The target was an alpha/beta hydrolase fold-3 domain protein from Rhodobacterales, and the sequence used may represent only one domain of it. Its binding site brought together the N-terminal segment, helices from the second half of the chain and the loop that follows them, presenting aromatic and aliphatic side chains alongside charged ones.

Target sequence: MLSPFDTRFFATLAEVAAQVLDPQDSTIEIARKAARTGAPDDLRAARQALDDLPADKRDRLMAETHRRLATDLSAIWDQMPGAPSGGRMN

Starting sequence of the 92-residue minibinder: SIHMILAVALLKIVMENDPKLVDKIKSIEDLLSATKELIKKSDKAFEMAKNVKEKGLYVLKEFGDKLTEEDKELVKIIAKIVDEEKERRRNN

Folding the sequences together gives this model.
């Protein structure tokens, strides 16, 4: 539970998996549990489930998950106050 | 969450500079490892990582009382990765 990124990654992955995998694929529920609990064993199981997918499915799922993560959150970084890059006028 | 904002900044570095590596990233440790290796071989990635370090250190200084220990640790790890690469380039 020390990494909000890991739980958010699996929450986003579960949403994508529900849209692109067979609805009965166990990866969906395993990812949801990891996102909900953040427990080390649940995170490990979710990573294993992802590794066990056929490469084509895993690659699509990973690419879409990362794209959503980067898109949703990157605008917030640019708006953070007082960053040195934001003060570039001298 | 500052942890999430920093993690996404690192993810953008990897996506912009080595998109194929993104498919292996399933954890914050994967992000940090990928960033560490990528800044060794990409000047653009190194410049982006330095910017992430600067913004993270600014947040640590100005809002440290509001940060979790996980936030603080991540800022320090990012700074260490950038500083080690800066030192490596100076010694080369």
């Amino acid at each position: 539970m020390l990494s909000p990124f890991d739980t958010r990654f699996f929450a986003t992955l579960a949403e994508v998996a529900a849209q692109v995998l067979d609805p009965q694929d166990s990866t969906i529920e395993i990812a949801r549990k990891a996102a909900r609990t953040g427990a080390p064993d649940d995170l490990r199981a979710a990573r294993q489930a992802l590794d066990d997918l056929p490469a084509d499915k895993r690659d699509r799922l990973m690419a879409e998950t990362h794209r959503r993560l980067a898109t949703d959150l990157s605008a917030i970084w640019d708006q953070m106050p007082g960053a040195p890059s934001g003060g570039r006028m001298n | 969450s500052i942890h999430m904002i920093l993690a996404v900044a690192l993810l953008k570095i990897v996506m912009e500079n080595d998109p194929k590596l993104v498919d292996k990233i399933k954890s914050i440790e994967d992000l940090l490892s990928a960033t560490k290796e990528l800044i060794k071989k990409s000047d653009k990635a190194f410049e982006m990582a330095k910017n992430v370090k600067e913004k993270g250190l600014y947040v640590l200084k100005e809002f440290g009382d509001k940060l979790t220990e996980e936030d603080k640790e991540l800022v320090k790890i990012i700074a260490k990765i950038v500083d080690e690469e800066k030192e490596r380039r100076r010694n080369n």

All structures and binding effects described here were computed, not measured. Each round made substitutions in the running best binder and was judged against it.

## Round 1: L11P+K26A

With L11P+K26A in place, predicted binding was far worse than for the starting design, which remained the running best. Binder L11 had rested against target H66, while binder K26 had lain along target F9, R47, L50 and M62 and formed a salt bridge with D51. The variant could not be placed reliably on the target. Proline lacks a backbone amide hydrogen and plausibly disrupted helix 1, although its effect could not be separated from the loss of the lysine.

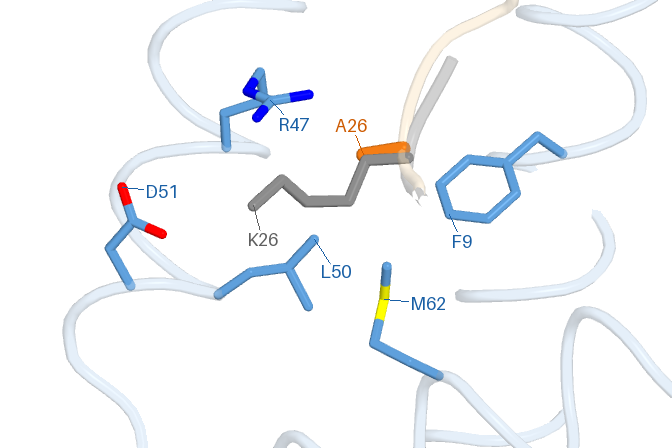
K26A near target F9, R47, L50, D51 and M62, with the old side chain in gray, the new one in orange and target residues in blue. Here and below, any dashes link polar atoms that lie close in one sampled model; the description keeps to bonds found in a majority of the models.

## Round 2: K26S+E54D

Predicted affinity improved with K26S+E54D, and both substitutions were carried forward. In the binder loop, S26 gave up the salt bridge but kept contact with target F9 and hydrogen-bonded to R47 through both side chain and backbone. A small, neutral residue may have suited the neighbourhood of that arginine better than a long cation. Binder position 54, in helix 4, made no steady contact in either form, though an indirect contribution could not be excluded.

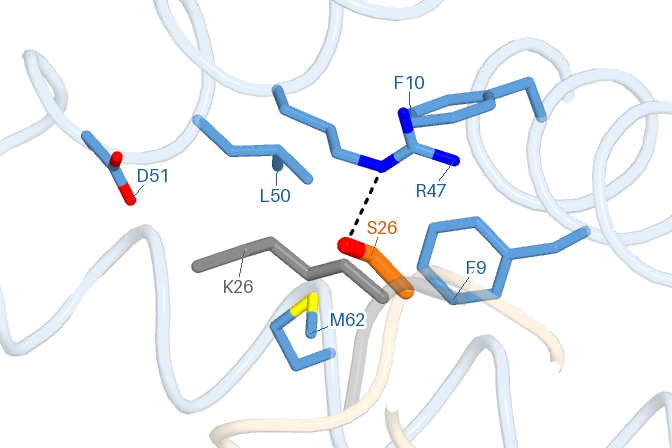
K26S among target F9, F10, R47, L50, D51 and M62.

## Round 3: V22A

In a word, the prediction for V22A was better, and this variant became the running best. The valine in helix 2 had leaned on target H66, which the alanine only grazed. Elsewhere, binder K12 gained contact with target A70, and binder S26 lost its backbone hydrogen bond to target R47. Less bulk beside the histidine may have let the binder settle more comfortably.

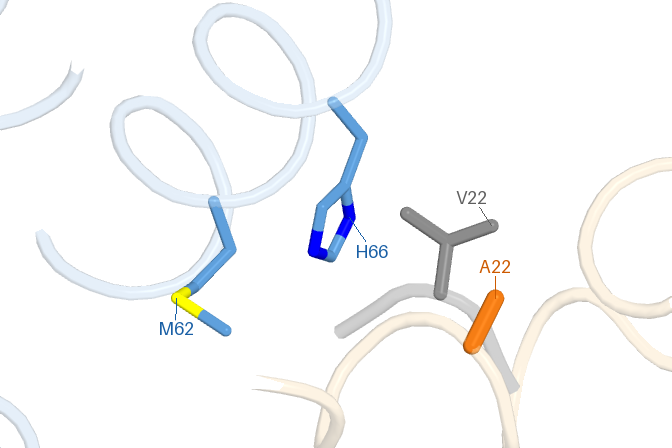
V22A beside target M62 and H66.

## Round 4: L11F

With L11F, the target was predicted to be engaged less well than by the running best, so leucine stayed. In helix 1, it had fitted against target H66 and L69, whereas phenylalanine met H66, A70 and L73. Binder V8 lost target L69 and A70, and binder L6 lost target W77, suggesting that the rigid ring made room for itself at its neighbours' expense.

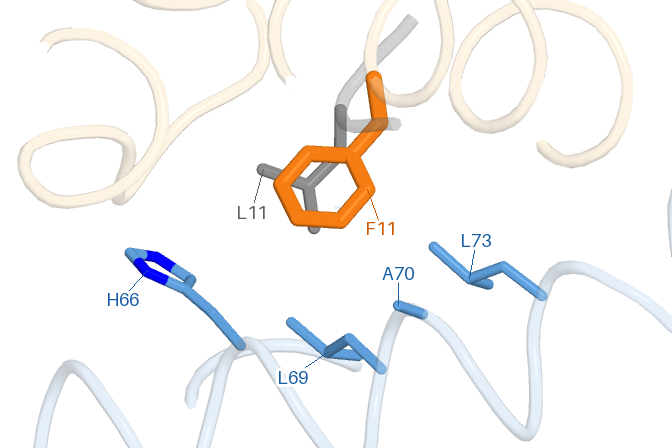
L11F with target H66, L69, A70 and L73.

## Round 5: E73I

Computed affinity was essentially unaltered by E73I, which was not retained. The glutamate in helix 5 had touched target M1, while isoleucine found no lasting partner, and binder I28 lost contact with target S3. These contacts near the tip of the target chain apparently mattered little.

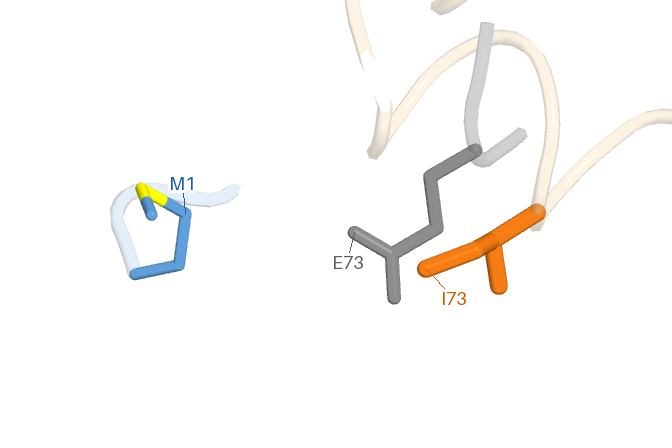
E73I near target M1.

## Round 6: E73K

The prediction for E73K was best summed up as neutral, and the running best stood. Lysine likewise failed to hold target M1. Since acidic, hydrophobic and basic residues fared alike, binder position 73 seemed largely indifferent to side-chain chemistry.

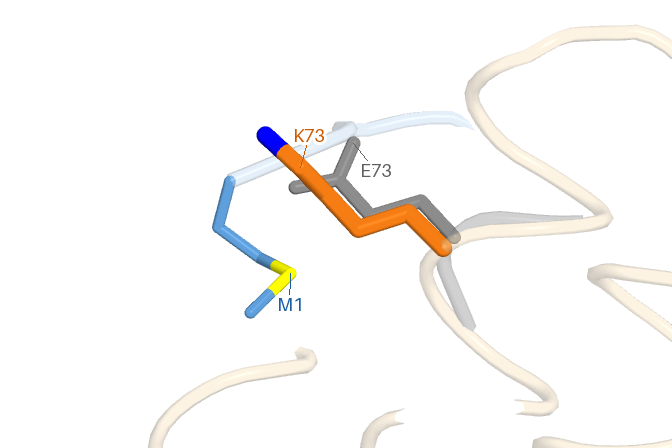
E73K near target M1.

## Round 7: D30E+K55L

With D30E+K55L in place, modelled engagement was worse than for the running best, and the pair was dropped. Binder K55, in helix 4, had lain against target W77 and G82, and binder D30, in helix 3, had brushed target R47. Neither replacement kept a steady contact, and binder L6 and V8 also lost target contacts. Lysine can lay its long chain across an aromatic ring, which the shorter leucine may not have reached, but neither substitution was tested alone.

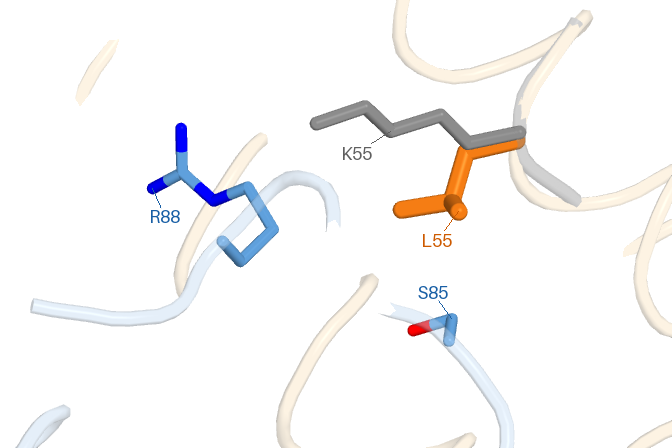
K55L near target S85 and R88, with the old binder laid onto the new pose.

## Round 8: A7L

Expected affinity remained about the same with A7L, so alanine was kept. Both residues contacted target F5 from helix 1. Binder S26 regained its backbone hydrogen bond to target R47, and binder K55 reached target M80, but these additions brought no evident benefit. The position appeared to tolerate extra bulk without needing it.

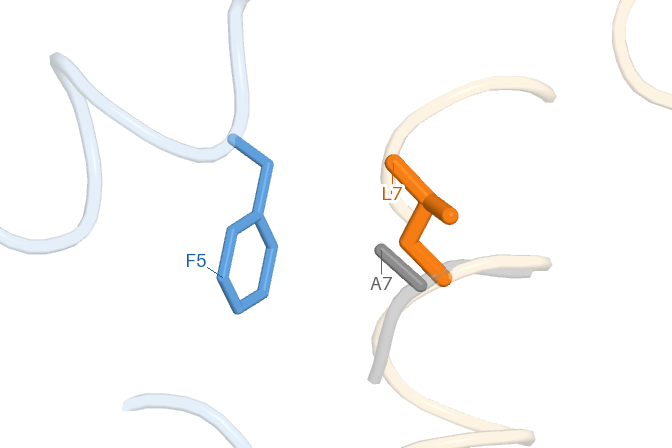
A7L against target F5.

## Round 9: I2F+Y58A

The computed verdict on I2F+Y58A was better, and the pair entered the running best. Binder F2 met target M80, as isoleucine had, while A58 gave up the tyrosine's contacts with target P81 and G82. The contacts alone did not explain the gain. An aromatic ring can pair favourably with methionine, and trimming helix 4 may have eased its fit beside the target loop; either or both could have contributed.

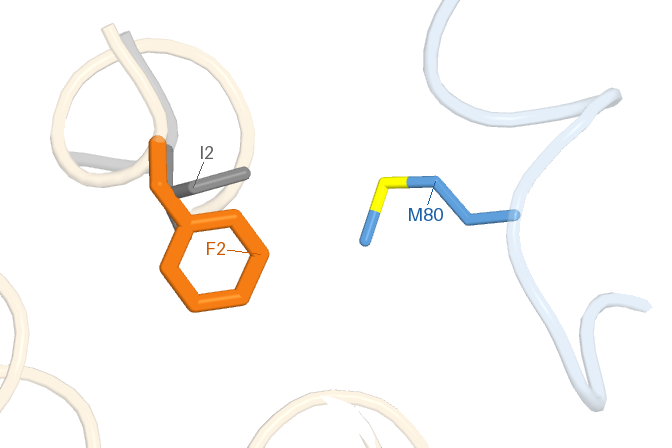
I2F beside target M80.

## Round 10: M15G

Carrying M15G, the binder was predicted to engage the target less well than the running best, and methionine was retained. Its side chain had spanned target H66 and A70, which glycine could not do. Binder L11 also lost target L69, and binder K12 lost target A70. The cost probably reflected missing nonpolar surface, perhaps compounded by glycine loosening helix 1.

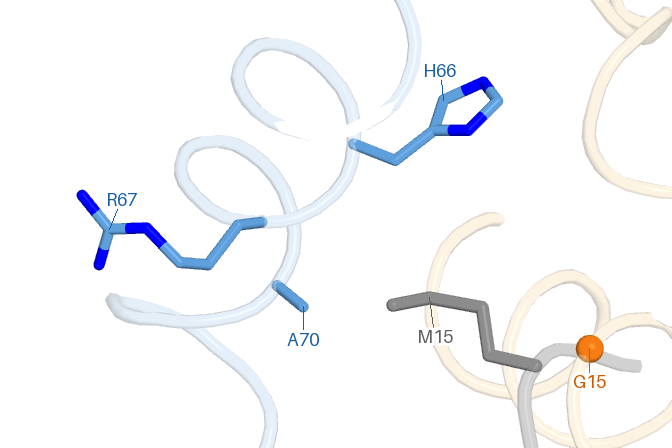
M15G near target H66, R67 and A70.

## Round 11: S26Q+R88K

Predicted affinity was compromised by S26Q+R88K, and neither substitution was kept. Binder S26 by then contacted only target F9. Glutamine added R47 and M62, including a hydrogen bond to the arginine, but binder H3 lost its hydrogen bond to target S3. Binder position 88 had no steady contact before or after. The longer residue at 26 may have shifted the binder unfavourably, though the paired design left this uncertain.

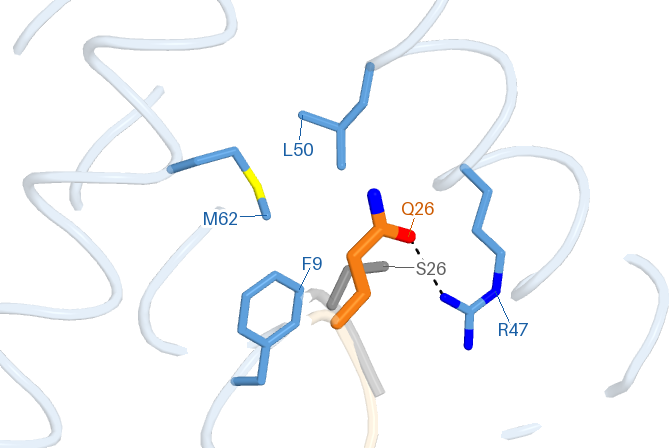
S26Q among target F9, R47, L50 and M62.

## Round 12: L31K

In brief, L31K was predicted to be far worse, and it was discarded. The leucine in helix 3 had sat against target F5, as did binder M4, A7 and I28. With lysine, no dependable binding arrangement emerged. A charge within this hydrophobic cluster would be costly to bury and could have disturbed the interface or the binder's own fold.

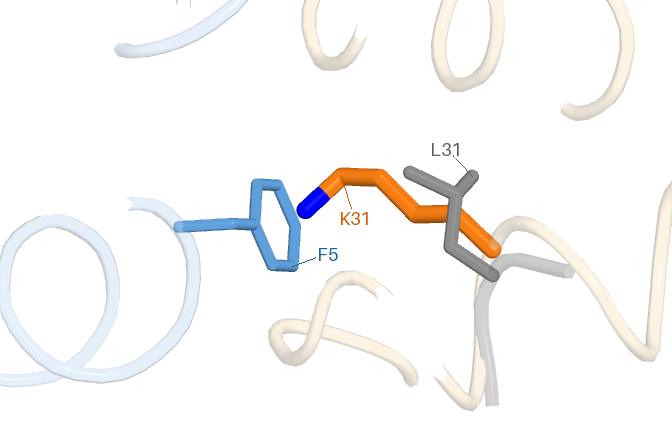
L31K beside target F5, with the variant laid onto the earlier design's pose.

## Round 13: I5V+I25L

With I5V+I25L in place, predicted engagement fell far below that of the running best, and both isoleucines stayed. In helix 1, V5 kept target W77 and M80 but no longer reached I76. In the binder loop, L25 kept the backbone hydrogen bond to target H66 but lost F5. Each conservative change thus removed a hydrophobic contact, suggesting that exact length or branching mattered at one or both positions.

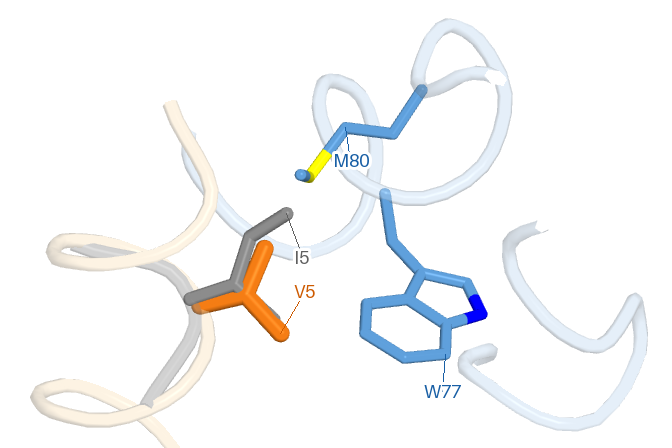
I5V near target W77 and M80, with the old binder laid onto the new pose.

## Round 14: D23L

Modelled affinity improved with D23L, which was carried forward. The aspartate in helix 2 had only skimmed target M62, A63 and H66. Leucine nestled against target D59, M62 and A63, and its backbone hydrogen-bonded to R58. The gain plausibly came from covering nonpolar surface and removing a negative charge that, in the starting design, had lain close to target D59.

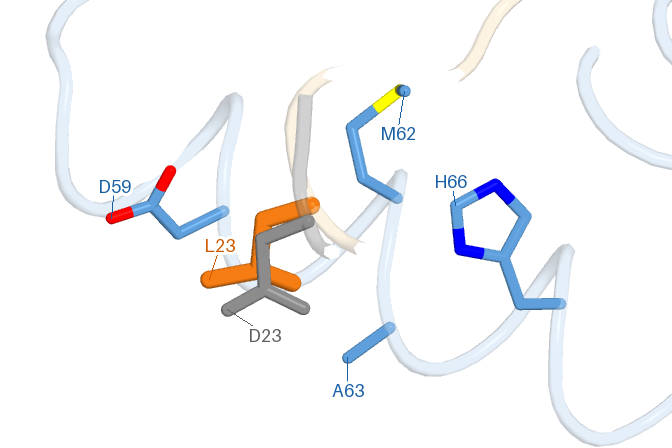
D23L among target D59, M62, A63 and H66.

## Round 15: F2R

In a word, the predicted effect of F2R was neutral, and phenylalanine remained. Arginine did not sustain the contact with target M80, and binder K12 lost target S74. This tolerance suggested that the ring was dispensable, and cautioned against crediting it alone with the gain in round 9.

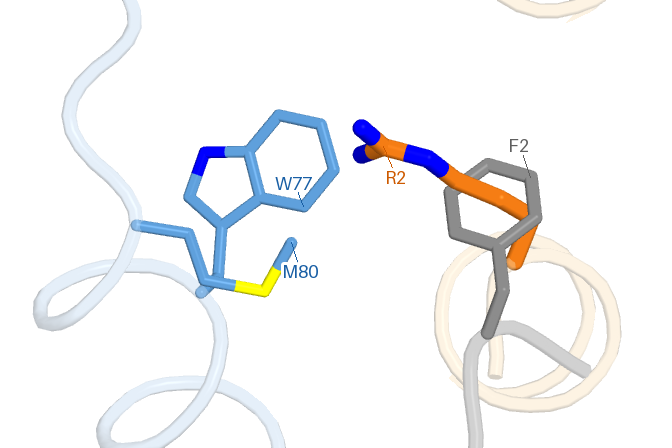
F2R near target W77 and M80.

## Round 16: L23Y+N51L

With L23Y+N51L, the target was predicted to be bound far less well than by the running best, so the pair was set aside. Binder Y23 still touched target D59 and A63, but lost M62 and the backbone hydrogen bond to R58. In helix 4, L51 lost the asparagine's glancing contact with target W77. Tyrosine may have been too bulky to sit where leucine had, although a cost at position 51 remained possible.

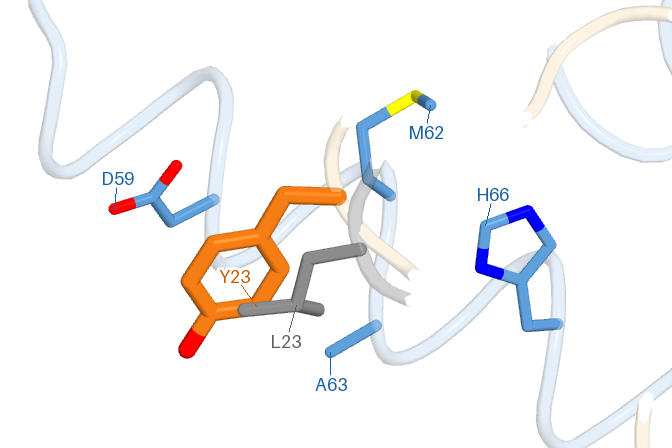
L23Y among target D59, M62, A63 and H66.

## Round 17: A22L

Computed affinity was compromised by A22L, and alanine was retained. Binder A22 by then made a backbone hydrogen bond to target H66, which leucine preserved while adding side-chain contact. However, binder H3 lost its hydrogen bond to target S3, binder V8 and K12 lost target L69 and A70 respectively, and binder E29 approached the like-charged target D6. As with valine, bulk here seemed to displace other parts of the interface.

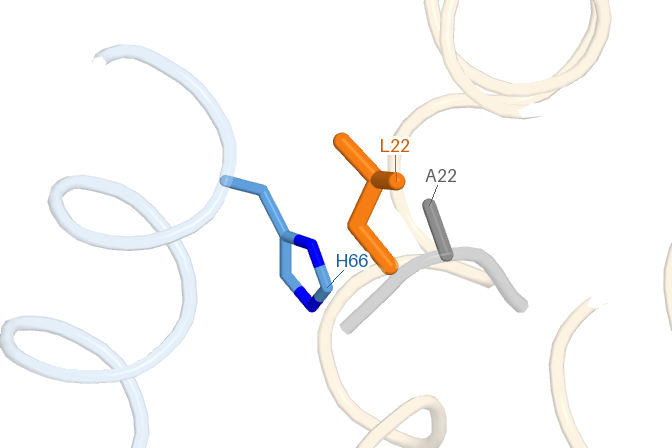
A22L beside target H66.

## The resulting design and its interface

The best design overall was that of round 14, carrying I2F+V22A+D23L+K26S+E54D+Y58A. It was predicted to bind far better than the start, with a confidently modelled interface.

Final sequence: SFHMILAVALLKIVMENDPKLALKISSIEDLLSATKELIKKSDKAFEMAKNVKDKGLAVLKEFGDKLTEEDKELVKIIAKIVDEEKERRRNN

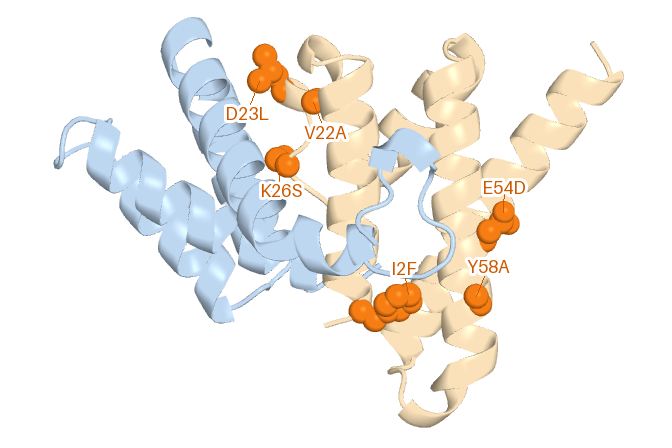
The whole final complex, with the target in pale blue, the binder in pale orange and side chains that differ from the start as orange spheres.

The predictions favoured a largely hydrophobic helix 1, with binder M4, I5, V8, L11 and M15 meeting the target between H66 and W77, and a nonpolar cluster including binder I25, I28 and L31 around target F5. Within the binder, leucine was preferred to phenylalanine at 11, methionine to glycine at 15, alanine to larger residues at 22, and leucine to aspartate at 23. Paired substitutions pointed, less certainly, to serine at 26, lysine at 55 and isoleucine at 5 and 25, while positions 2, 7 and 73 were permissive. The changes to avoid, on these predictions, were helix-breaking residues in helix 1, a charge at 31, and added bulk at 11, 22 and possibly 23, even where a larger side chain made new contacts of its own.